# Substitutions in a nanobody modelled against a Lysinibacillus DUF1659 protein

The surface covered by the binder was a largely nonpolar helix, together with a neighbouring strand and loops, on a DUF1659 domain-containing protein from Lysinibacillus. The binder was a nanobody (VHH) of 124 residues.

Target sequence: MANENFLHATLRLKYVEGYNEQNEPTFTTKSYRNIAKTHSVEDLVAVAQGMASLSSQALAGIEKQETSELT

Starting nanobody: QVQLVESGGGLVQAGGSLRLSCAASERTSNFLAFGWFRQAPGKEREFVAAIEGGLGMTDYADSVKGRFTISRDNNKNTISLQMNSLKPEDTAVYYCAARHKGVITYSSEDDVHWGQGTQVTVSS

Modelled complex:
Amino acid sequence: MANENFLHATLRLKYVEGYNEQNEPTFTTKSYRNIAKTHSVEDLVAVAQGMASLSSQALAGIEKQETSELT
Amino acid sequence: QVQLVESGGGLVQAGGSLRLSCAASERTSNFLAFGWFRQAPGKEREFVAAIEGGLGMTDYADSVKGRFTISRDNNKNTISLQMNSLKPEDTAVYYCAARHKGVITYSSEDDVHWGQGTQVTVSS
Repeated sequence: MANENFLHATLRLKYVEGYNEQNEPTFTTKSYRNIAKTHSVEDLVAVAQGMASLSSQALAGIEKQETSELT
Repeated sequence: QVQLVESGGGLVQAGGSLRLSCAASERTSNFLAFGWFRQAPGKEREFVAAIEGGLGMTDYADSVKGRFTISRDNNKNTISLQMNSLKPEDTAVYYCAARHKGVITYSSEDDVHWGQGTQVTVSS
């Protein structure tokens, strides 16, 4: 019987850094590690919006990256 | 009107510590996030630390990680910056900043609110 065991999660805030010669946006990422499994999506979005509210760069996306062990 | 008042700046020798405080005119729960910024003579204002209003997650500039700690005290409506292992390079005017939650559909306060600043001077 296989099991999935949560290890850790990272919240990633993707900001617009600038534009390339083809006028396409370029991005930079700010990562916040040690996200608990119990944090709701709503709480994590609020965190991202709070952190982004002090940045001069435009927030382009919010991602949650989870890592689990399979045994 | 949102008002932020910094205190705790001063002169300290390298290796020393200071604790900055920022008193907010409203409950800290009314804000999306708080931050500390600093500006040295002839340089642009730079990010130092932030704490967001929901889970209390924090962020730091690489130059201060492990030495500075931002915290909030909701009972006293204050945000603090504990600065340890200070270096001459930390010399700057330190500003408290906050983003008010605001009701976007009725009024929007997109601008960050700033304090007047407190001088920190680290002598070698």

All structures and outcomes were computed, by comparing predicted interfaces, and none was measured. Each round modified the incumbent, the best design up to that point. Substitutions always refer to the binder, and numbering is sequential along each chain rather than by an antibody scheme.

## 1. F34I, R99M and V112Y

Carrying F34I, R99M and V112Y, the binder was predicted to be impaired in binding relative to the starting design. Originally, R99 in CDR3 hydrogen-bonded to the backbone of target S53, while V112 in CDR3 rested against target L54 and F34 in CDR1 grazed it. The variant could not be placed reliably, so the loss could not be traced to one substitution.

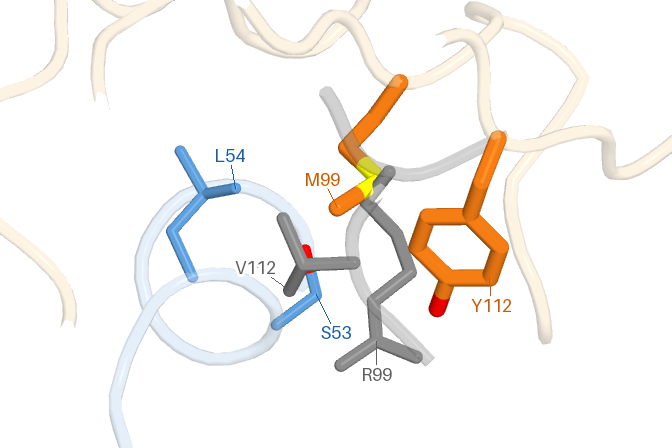
R99M and V112Y near target S53 and L54, with old side chains in gray, new ones in orange and target residues in blue. Only one of the repeated predictions is pictured each time, with dashes for its possible hydrogen bonds; some don't hold up in repeat predictions, and the text doesn't count them.

## 2. L32I, T58L and D59L

The combination of L32I, T58L and D59L was predicted to give a worse binder. Binder L32 (CDR1) and T58 (CDR2) had made only glancing contacts, whereas D59 (CDR2) formed a salt bridge with target K30 and a hydrogen bond to target Y32. Leucine can make neither, which was a plausible cause, but D59L was not tested alone and the variant's orientation was uncertain.

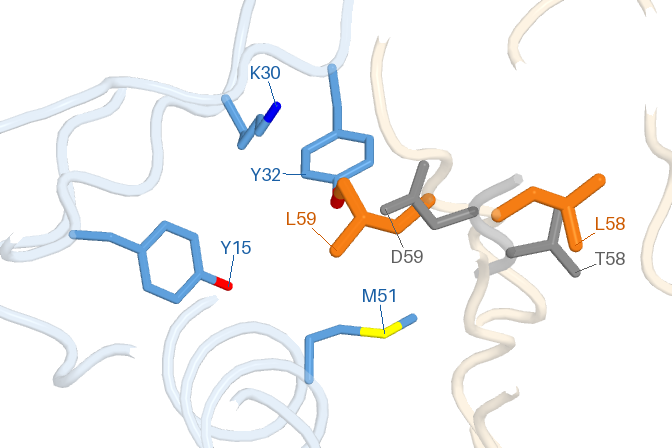
D59L and T58L near target K30, Y32 and M51.

## 3. R99K, Y106A and E109R

Together, R99K, Y106A and E109R were flagged as a predicted affinity gain and became the incumbent. Within CDR3, K99 still lay against target S53 but lacked the arginine's hydrogen bond, and positions 106 and 109 had no consistent target contact before or after. Binder I104 newly met target Q49, suggesting that the loop had shifted, although no single substitution could be credited.

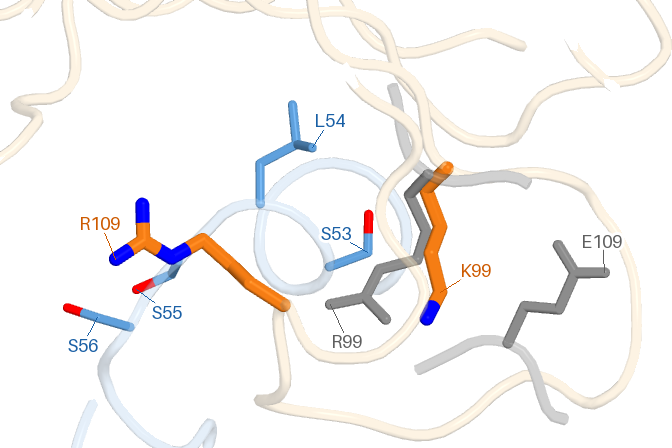
R99K and E109R near target S53, L54, S55 and S56.

## 4. V112L

With V112L, the nanobody was predicted to bind more tightly, and the substitution was retained. Both side chains contacted target L54, but the longer leucine may have fitted that nonpolar neighbour more closely. Binder R109 also came to rest against target S56.

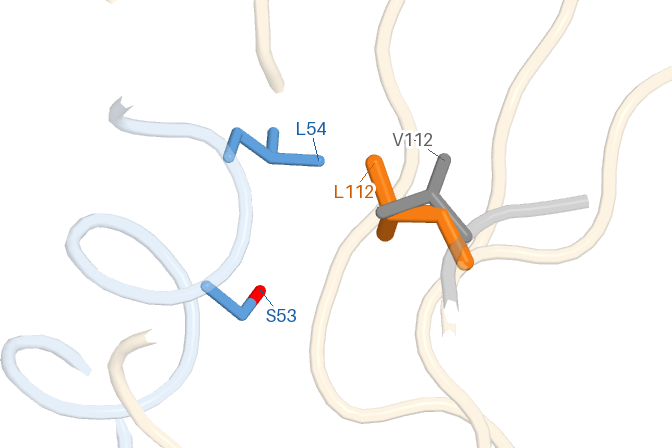
V112L near target S53 and L54.

## 5. S107T

Variant S107T was predicted to be roughly affinity-preserving and was not adopted. The CDR3 serine had brushed the end of the target helix and the following loop. Threonine likewise only skimmed target A52, Q57 and L59, so its extra methyl group apparently added little.

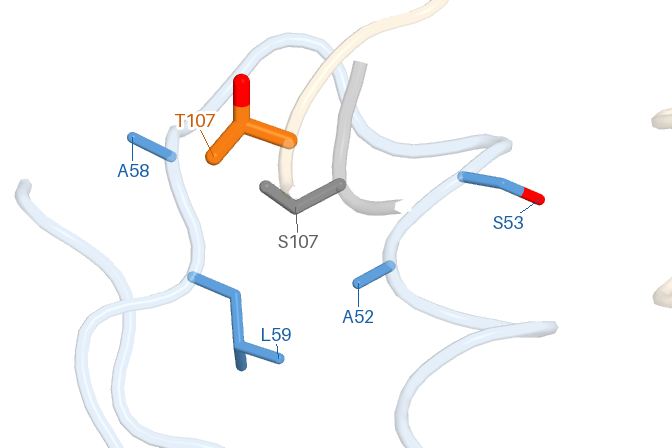
S107T near target A52, S53, A58 and L59.

## 6. E52T

Carrying E52T, the binder showed improved predicted binding and replaced the incumbent. This CDR2 position sat against target V47 and M51 both before and after. Burying a carboxylate beside nonpolar side chains is costly, and the small, uncharged threonine probably relieved that cost without crowding the site.

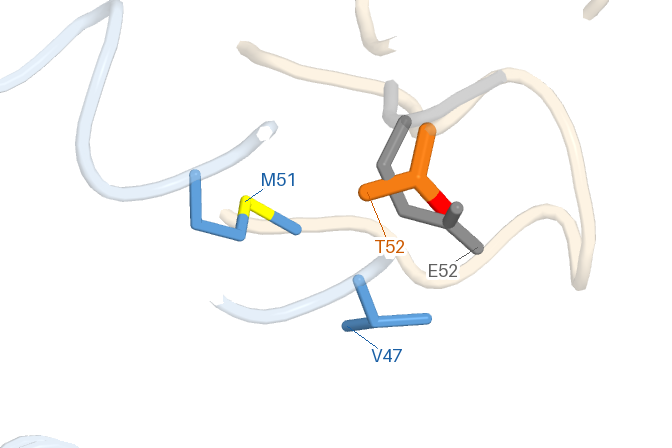
E52T near target V47 and M51.

## 7. T28L

T28L was computed to be an essentially neutral change and was set aside. Neither threonine nor leucine at this CDR1 position engaged the target consistently, leaving the added nonpolar surface without a partner.

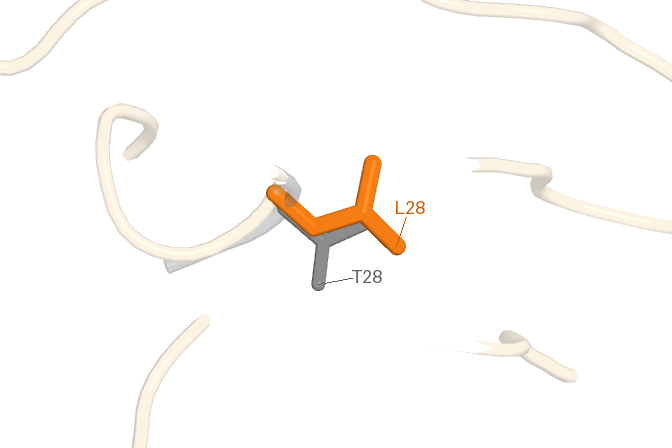
T28L, with no target residue close enough to be drawn.

## 8. T52F, L55R and S108H

T52F, L55R and S108H were jointly flagged as a large predicted affinity loss. In the incumbent, T52 contacted target V47 and M51, L55 in CDR2 lay against target H39, D43 and V47, and S108 in CDR3 was marginal to the interface. No dependable binding arrangement emerged for the variant. All the replacements were larger, so crowding was a possible explanation.

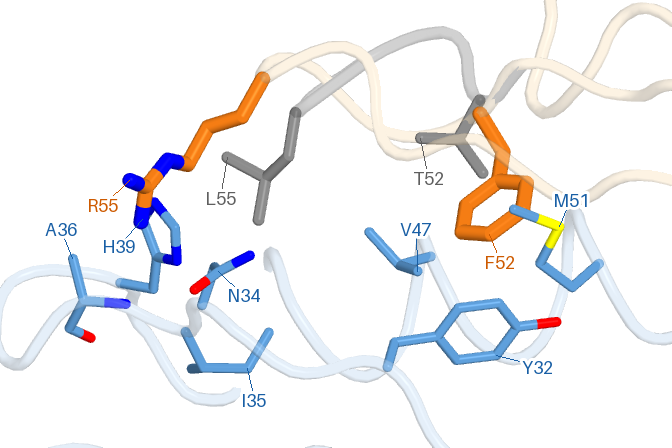
L55R and T52F, with the variant laid onto the earlier design's pose, near target Y32, H39, V47 and M51.

## 9. S107A

With S107A, the nanobody was expected to bind much like the incumbent, which remained in place. Binder S107 by now hydrogen-bonded to the backbone of target Q57 and L59. Alanine gave up those bonds and settled against target A52, suggesting that the hydroxyl was dispensable or that the nonpolar contact compensated.

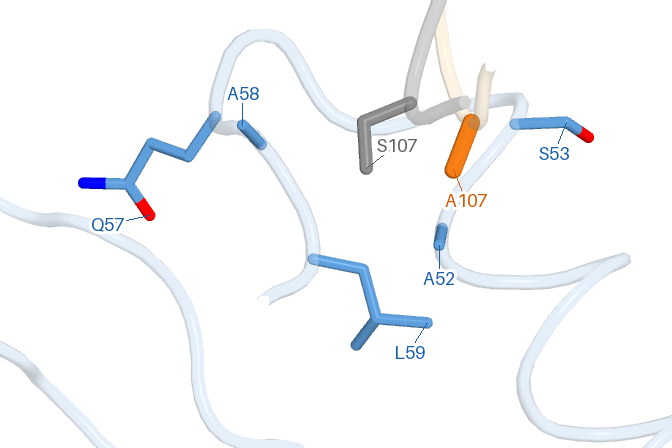
S107A near target A52, Q57, A58 and L59.

## 10. L55E

Variant L55E was predicted to be strongly affinity-lowering. Glutamate kept the leucine's contacts with target H39 and V47 but brought a negative charge close to target D43. Repulsion, together with the cost of burying a charge at a partly nonpolar site, probably accounted for the loss.

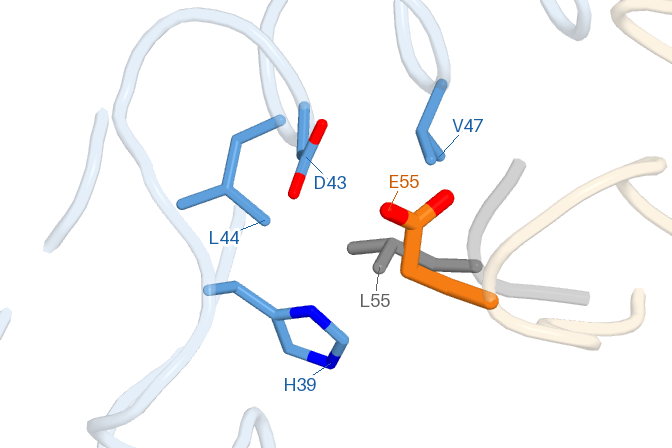
L55E near target H39, D43, L44 and V47.

## 11. T52H, L55F and L112I

Carrying T52H, L55F and L112I, the binder was severely impaired in predicted binding. The original CDR2 residues had both rested on target V47, and L112 on target L54, but the variant's position on the target was unresolved. The rings may have been too bulky against the helix, although the altered branching at 112 could also have contributed.

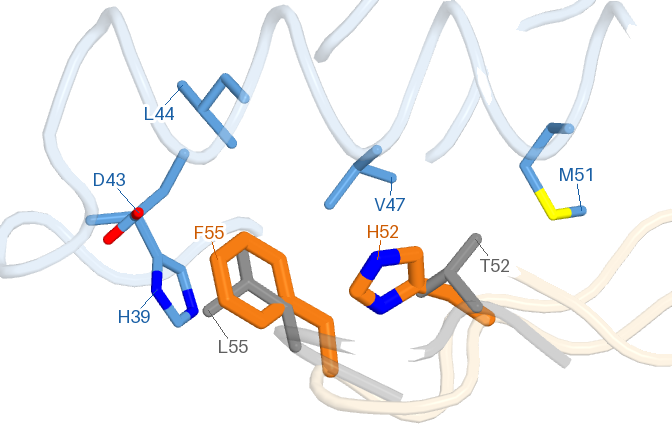
L55F and T52H near target H39, D43, V47 and M51.

## 12. F34I

F34I alone was predicted to give a worse binder. Phenylalanine had only grazed target L54, and isoleucine made no lasting contact. So small a difference did not readily explain the result, and the β-branched replacement may instead have disturbed the nanobody's own packing beneath its loops.

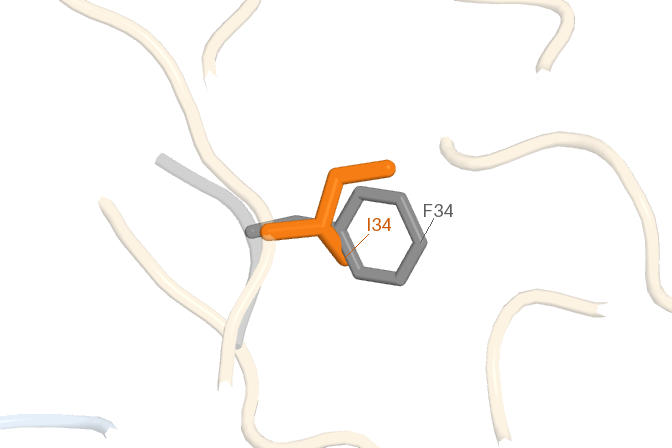
F34I, with no target residue close enough to be drawn.

## 13. N30S, G54K and S107A

N30S, G54K and S107A were flagged as a predicted affinity gain and were all carried forward. Binder position 30 in CDR1 stayed clear of the target. In CDR2, where glycine had made no regular contact, K54 formed a salt bridge with target D43 and lay against target A46. Binder A107 traded the serine's hydrogen bonds for packing against target A52 and L59, while R109 gained hydrogen bonds to the backbone of target S53 and S55. Since S107A alone had been neutral, the lysine was the likeliest contributor, but it was never isolated.

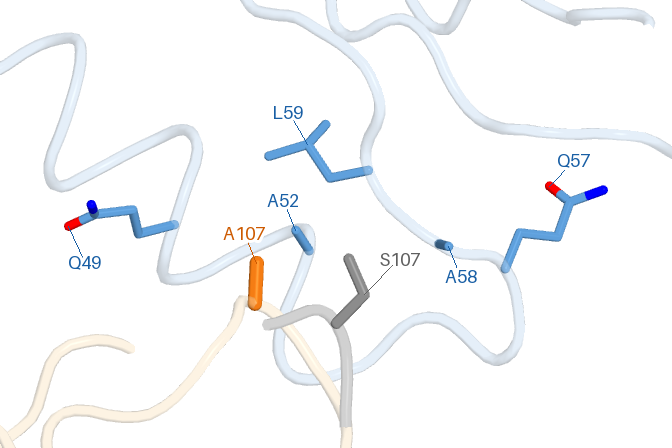
S107A near target A52, Q57, A58 and L59.

## 14. A50V

With A50V, predicted binding stayed close to that of the incumbent, and the substitution was not kept. Valine at this CDR2 position pressed against target M51 and L54, which alanine had scarcely reached. Binder F47 and M57 gained contacts with target L54 and I35, respectively, but binder A33 and L112 lost theirs with L54. Packing thus seemed to be redistributed without net benefit.

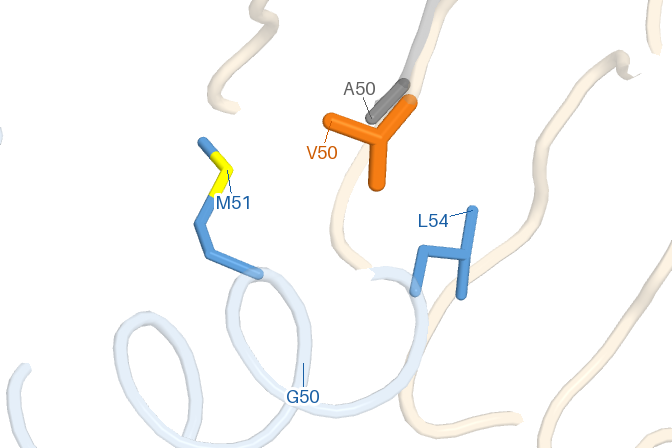
A50V near target G50, M51 and L54.

## 15. T105E

Variant T105E was computed to be approximately affinity-preserving and was not retained. Neither residue at this CDR3 position had a stable target partner. The backbone hydrogen bond between binder R109 and target S53 disappeared without evident cost.

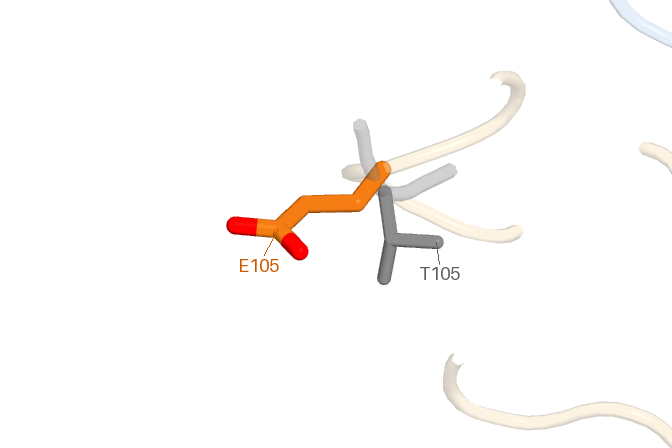
T105E, with no target residue close enough to be drawn.

## 16. I104V

Carrying I104V, the binder was nearly unchanged in predicted binding, and the incumbent stood. Binder I104 in CDR3 no longer touched the target consistently, nor did valine. Binder R109 lost its hydrogen bond to the backbone of target S55, again with little apparent effect.

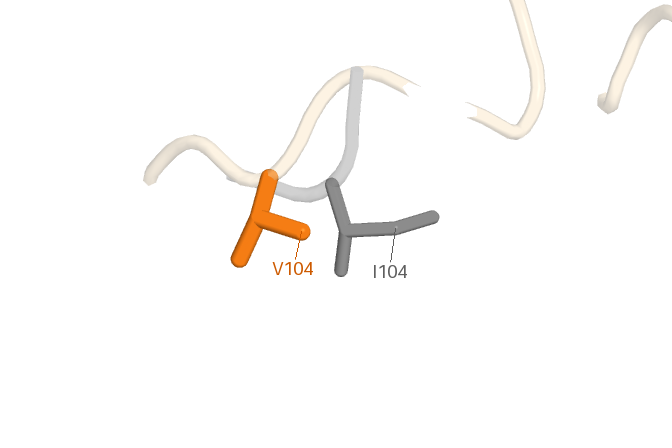
I104V, with no target residue close enough to be drawn.

## 17. T52L

T52L was predicted to give a worse binder. Leucine extended the threonine's contacts with target V47 and M51 to target Y32 and G50. Although some other contacts also formed, binder K54, D59 and A107 lost their packing against target A46, M51 and L59, respectively. The larger side chain probably displaced its neighbours, indicating that size mattered here as well as charge.

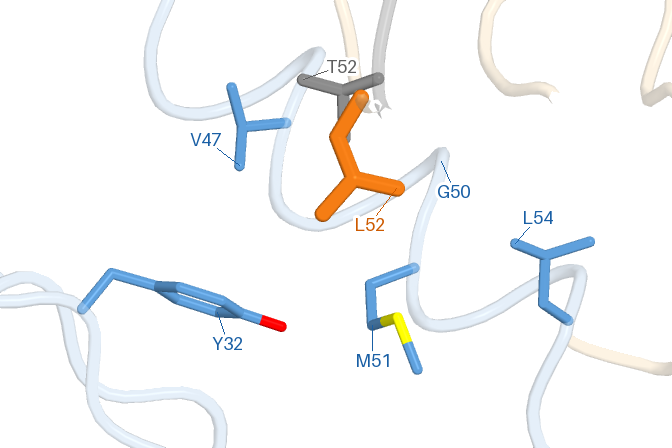
T52L near target Y32, V47, G50 and M51.

## 18. T28L, F34M and A50V

T28L, F34M and A50V were flagged as having little predicted effect on affinity and were not adopted. Binder L28 remained out of contact, and M34 grazed target L54 as phenylalanine had. V50 met target L54 with the same exchange of surrounding contacts as in round 14. Flexible methionine appeared tolerable at position 34, at least in this combination.

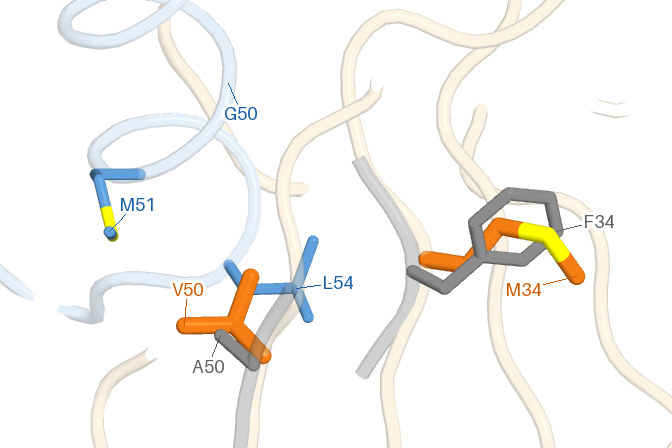
A50V and F34M near target G50, M51 and L54.

## Final design and target preferences

The best design was that of round 13, carrying N30S, E52T, G54K, R99K, Y106A, S107A, E109R and V112L. Its interface was modelled with confidence, and its predicted binding was far better than that of the starting nanobody.

Final nanobody: QVQLVESGGGLVQAGGSLRLSCAASERTSSFLAFGWFRQAPGKEREFVAAITGKLGMTDYADSVKGRFTISRDNNKNTISLQMNSLKPEDTAVYYCAAKHKGVITAASRDDLHWGQGTQVTVSS

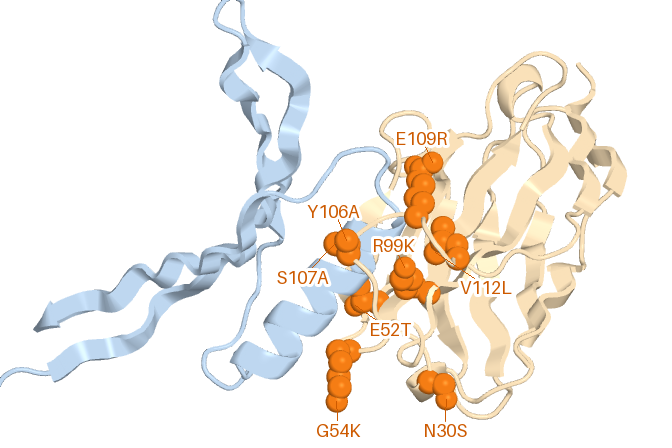
The final complex, with the target in pale blue, the binder in pale orange and side chains that differ from the start as orange spheres.

The predictions favored close, uncrowded packing along the target helix. Against target V47 and M51, binder position 52 did best with small, uncharged threonine, supported by L55 and M57 on V47. Target L54 was enclosed by binder A33, F37, R109 and L112, with leucine preferred to valine at 112. Binder K99 rested on target S53, and small residues sufficed at 107.

Polar contacts flanked this core. The favored design paired binder K54 with target D43, binder D59 with target K30 and Y32, and binder R109 with the target backbone from S53 to S55, although none of these residues was tested alone. The predictions disfavored glutamate at binder position 55, glutamate or leucine at 52, and isoleucine at 34, as well as combinations that placed bulky side chains at 52 and 55 or removed D59.